Q: Which surface of this bacterial ParE-like toxin domain-containing protein does the minibinder cover?

Target: MKHFTSPEFWKLYRTLPHSVKDLADKNFSLLKNNPRHPSLHMKKAGRYWSVRVGLHYRAVAVEVLSGLLWFWIGSHEDYNKLMG

Starting binder: MSEKESASEYIRKLFIAVDLLLDFLDEARKKKLSREEVRKEKKKVSKSITDKEILVSFEDMFEVVIEAYFLDKKDIDKYLKKFKNQ

Co-folded model of the target and the binder:
Amino acid sequence: MKHFTSPEFWKLYRTLPHSVKDLADKNFSLLKNNPRHPSLHMKKAGRYWSVRVGLHYRAVAVEVLSGLLWFWIGSHEDYNKLMG
Amino acid sequence: MSEKESASEYIRKLFIAVDLLLDFLDEARKKKLSREEVRKEKKKVSKSITDKEILVSFEDMFEVVIEAYFLDKKDIDKYLKKFKNQ
């Protein structure tokens, strides 16, 4: 499975605290090597996929071709407002 | 407009742009459009988008996704690294 990141994802990523950026980098590496790693908590909701980034953040992707386009990263609270 | 209100509006528009992109790509796959036909139809969709932020997000994501649709696997990784370094 391929993983793609949009310019908008990186714009949001740059607004994150450094500790969260480090966790996101770690989780992206896990995603490439072992997408079923339990710490990712990868799940599907409608046409969206999400993974956990630490306790308080999530990243969201949509399925494109045979891969995922990661286009959003933000707080768990904001994720719930968007997905709820 | 407050910073918090502006950020929320940006995210709302981002999700609208994603939905437009996915709908476009779904139709392009169904119709088996060529690369040239996809770019021609994308121009029509872009002209119909009046909100500047939605338009920019749609076009940025389109370029990431459409090049990945038509590029060799190894070229896709090089293409995506370009966006990370900006």

A: It covers a strand surface including the target's F4, Y48, V62, L69, F71 and W72, the flanking helices bearing P7, E8 and L82, and the loop residue R47. The binder uses helices 1, 3 and 4. All structures and binding effects here are computed and would need experimental confirmation.

Q: Taking the starting binder as the parent, is L22->I + K84->L favourable or unfavourable for binding?

A: Neither; it is predicted to be neutral, so the parent stays. In helix 1, I22 keeps leucine's contacts with the target's R47 and V62. In helix 4, L84 loses lysine's contact with target W10, apparently at little cost.

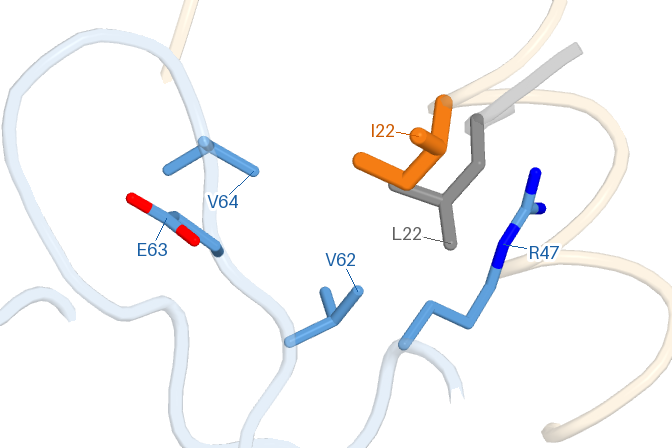
L22->I beside target R47 and V62, with the old side chain gray, the new one orange and target residues blue. Dashes in these pictures mark polar contacts in a single prediction; some don't hold up in repeat predictions, and the text doesn't count them.

Q: Which direction does affinity move with Y10->E + F15->Y?

A: Downward, in the prediction, with no reliable placement of the binder. In the parent's helix 1, Y10 only grazes the target, but F15 nestles among target Y48, F71, W72, L82 and M83. A hydroxyl may suit that greasy pocket poorly, or E10 may repel target E8.

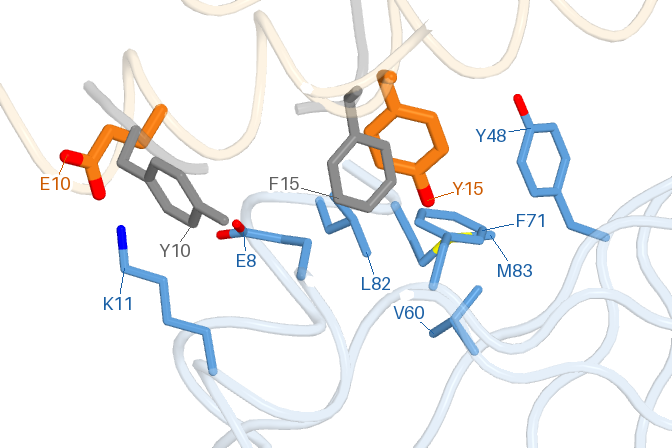
F15->Y and Y10->E near target E8, K11, Y48 and F71.

Q: Should I expect Y10->F + K73->L to leave binding intact, or change it?

A: Expect it to stay intact; the parent is retained. F10 settles against the target's E8 and L12, while L73 in helix 4 trades target K2 for L65. Binder I76 and L80 each lose a contact, perhaps offsetting any gain.

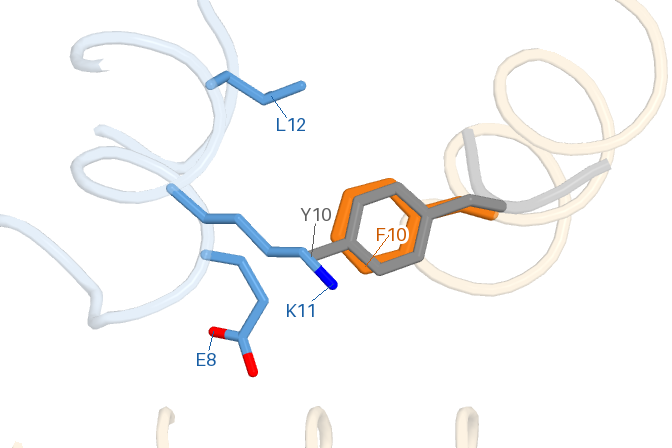
Y10->F beside target E8, K11 and L12.

Q: What is the expected outcome of Y10->S + V18->I + L21->V?

A: Probably diminished binding, with an uncertain bound arrangement. Within helix 1, Y10 and L21 make only glancing contacts, whereas V18 rests on the target's V62 and F71. A larger isoleucine might crowd that spot, though the edits cannot be separated.

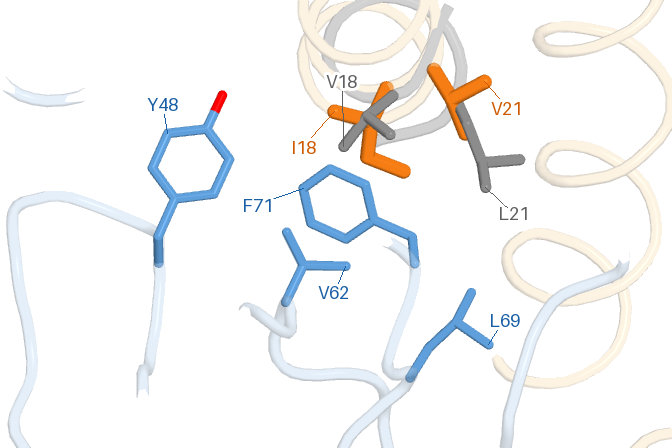
V18->I and L21->V near target V62, L69 and F71.

Q: Rate D60->E + V64->Q: helps, hurts, or neutral?

A: It is predicted to hurt, and no convincing complex emerges. Both edits lie in helix 3. Glutamate keeps the negative charge that D60 holds near the target's E8, and glutamine puts a polar group where binder V64 meets target F4. Either could be costly.

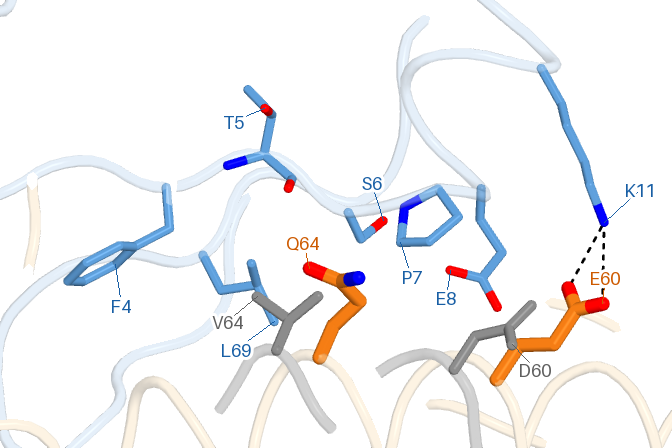
V64->Q and D60->E near target F4, P7 and E8.

Q: Does F15->N + L21->E + K73->R represent an improvement?

A: No, a predicted regression, with the binder's position unresolved. Asparagine cannot supply F15's broad nonpolar surface, which is the likeliest cause. The variant also adds a charge near target L69 and alters the residue touching target K2.

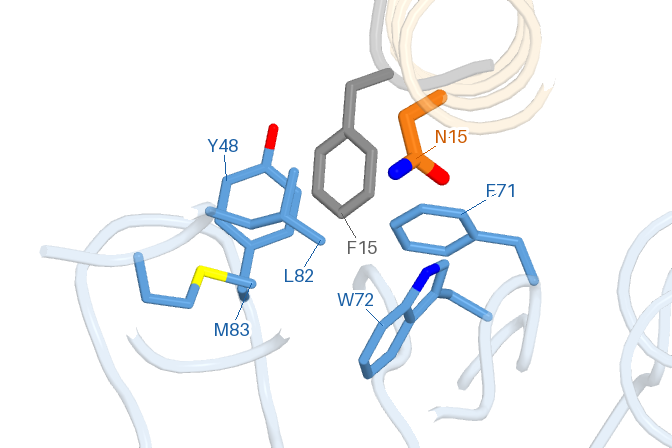
F15->N, laid onto the parent's pose, among target Y48, F71, W72, L82 and M83.

Q: State whether F15->L + V18->T + D19->E is favourable or unfavourable.

A: Unfavourable by prediction, without a trustworthy pose. Leucine may underfill the F15 pocket, threonine brings a hydroxyl to the target's V62 and F71, and glutamate lengthens a side chain already salt-bridged to target R47. Mild changes may add up.

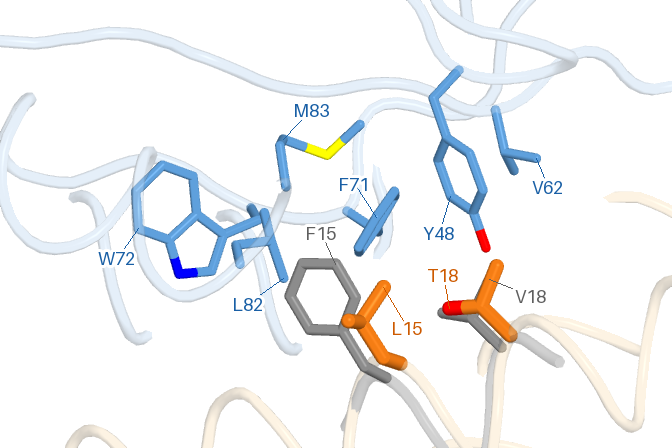
F15->L and V18->T near target V62, F71 and W72.

Q: Which way does affinity go with F15->A + D60->N + M61->R?

A: Predicted affinity falls, and the docking is indeterminate. Alanine would leave the F15 pocket largely empty, and arginine puts a charge where M61, in helix 3, touches the target's L69. Any effect of neutralizing D60 is obscured.

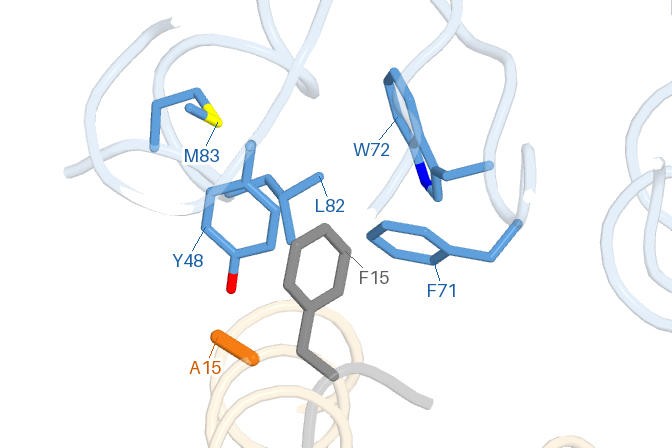
F15->A among target Y48, F71, W72, L82 and M83.

Q: Would F15->S + V18->I + D60->N leave binding intact?

A: It is expected to change it for the worse, leaving no dependable binding mode. Small, polar serine is a poor substitute for F15's ring. Every variant replacing F15 has fared worse, which suggests it anchors the binder, although it never changes alone.

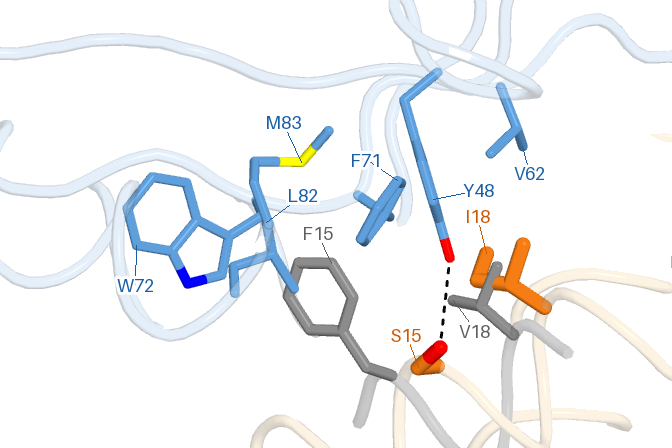
F15->S and V18->I near target Y48, V62, F71 and W72.

Q: What outcome is expected from D19->Y + L22->D + Y69->F?

A: Probably weaker binding, with the model unsure where the binder sits. Tyrosine gives up D19's salt bridge to the target's R47, and aspartate puts a charge where L22 covers target V62. Removing the hydroxyl from Y69, against target L65, seems milder.

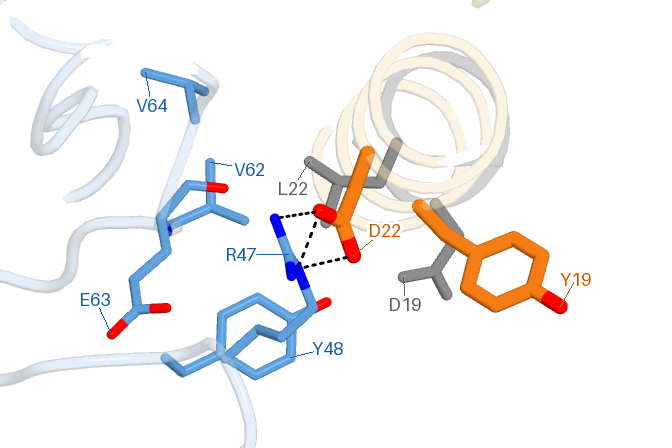
L22->D and D19->Y near target R47, Y48 and V62.

Q: How do you rate I11->N + D26->E?

A: It helps greatly in the prediction and becomes the parent. In helix 1, I11 lay against the target's L12, W72 and L82. N11 keeps the latter two contacts and hydrogen-bonds to W72, while E26 preserves the salt bridge to target R47. Binder Y10 and F15 also gain packing on target L12 and V60, respectively. The hydrogen bond is a plausible cause, since tryptophan offers a polar NH, but neither edit is isolated.

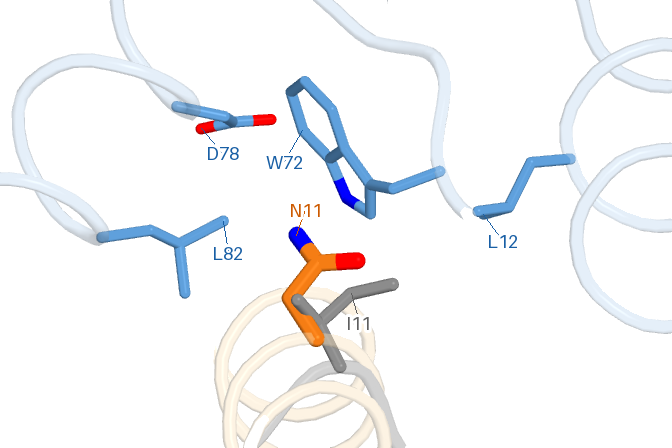
I11->N near target L12, W72, D78 and L82.

Q: Is K4->R + A68->Y an improvement on this new parent?

A: No; predicted binding is neither better nor worse, and the parent stays. In helix 1, K4 sat near the target's like-charged K81, whereas R4 makes no lasting contact. In helix 3, Y68 keeps alanine's contact with target F4 and reaches K2, but packing lost elsewhere may cancel that.

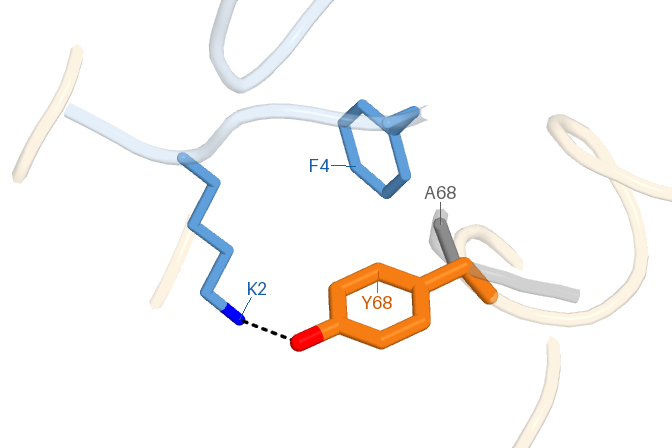
A68->Y beside target K2 and F4.

Q: Is D19->L + M61->H favourable or unfavourable?

A: It is modelled as unfavourable. L19 touches the target's Y48 but forfeits aspartate's hydrogen bond to it and the salt bridge to R47. H61 keeps methionine's contacts, touches target E8 and hydrogen-bonds to S6, which apparently does not compensate.

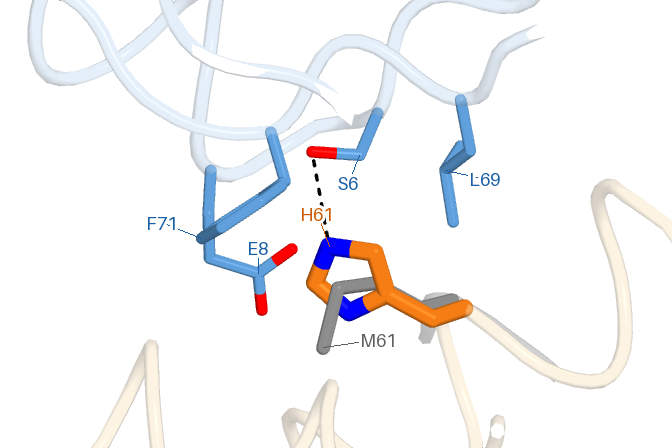
M61->H near target S6, E8, L69 and F71.

Q: Where does affinity move with V65->E + F83->K + K84->H?

A: Downward, as computed. In helix 3, E65 gains hydrogen bonds to the target's S66 but loses valine's contact with L69. Helix 4 gives up F83's contact with target P7, along with K84's contact with W10 and salt bridge to target D25. These losses probably outweigh the new bonds.

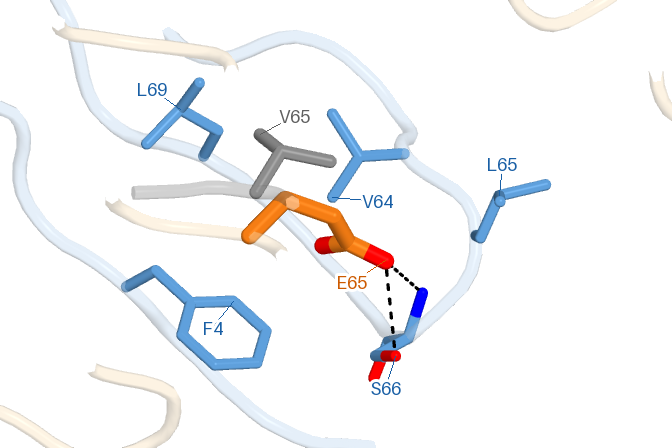
V65->E near target V64, L65, S66 and L69.

Q: Should I expect M61->K + A68->S + L80->M to change binding?

A: Yes, a change for the worse is predicted. K61 still touches the target's L69, trades S6 for F71 and forms a salt bridge with E8. S68 and M80 both keep contact with target F4. Binder Y10 and L14 lose some packing, and holding lysine against nonpolar residues may be costly, but the contacts give no clear explanation.

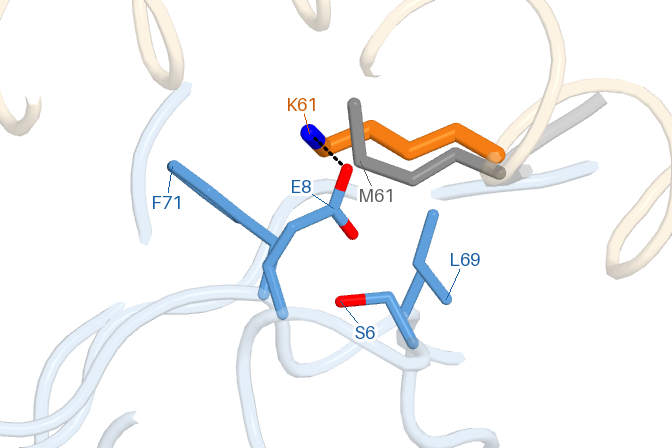
M61->K near target S6, E8, L69 and F71.

Q: What is the expected outcome of L20->I + S57->A + D60->N?

A: Probably improved binding, and it becomes the parent. Position 20, in helix 1, makes no consistent target contact either way. In helix 3, A57 touches the target's E8 as serine did, while N60 keeps its contacts with P7 and E8 and replaces charge repulsion with a hydrogen bond to E8. That likely helps, although it is not isolated. The earlier variants with D60->N also lost F15, which could have masked a benefit.

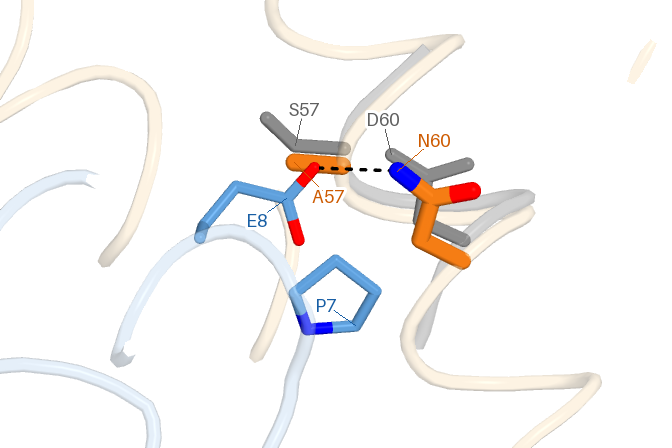
D60->N and S57->A beside target P7 and E8.

Q: Which design is best overall?

A: The one carrying I11->N + L20->I + D26->E + S57->A + D60->N. It is predicted to bind far better than the starting binder, with a confidently modelled interface.

Final binder: MSEKESASEYNRKLFIAVDILLDFLEEARKKKLSREEVRKEKKKVSKSITDKEILVAFENMFEVVIEAYFLDKKDIDKYLKKFKNQ

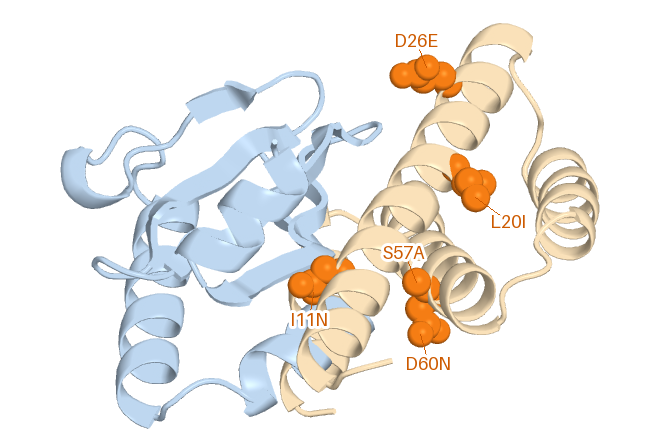
The final complex, with the target pale blue, the binder pale orange and side chains differing from the start as orange spheres.

Q: What does this target want from a binder?

A: The predictions favor a nonpolar core: phenylalanine at binder position 15 among the target's Y48, V60, F71, W72 and L82, with V18 and leucine or isoleucine at 22 covering target V62. Binder M61 and V65 cover target L69, binder V64 and L80 cover F4, and binder F83 meets P7.

Around that core they favor matched polar groups: acids at binder 19, 23 and 26 for target R47, asparagine at 11 for target W72, and neutral asparagine at 60 for target E8. Binder positions 4, 68, 73 and 84 appear to tolerate some change.

Because every variant combines edits, individual roles remain inferences. Still, the predictions argue against replacing F15, giving up D19's salt bridge, or putting charges at binder 22, 61 and 65, even where a new hydrogen bond or salt bridge results.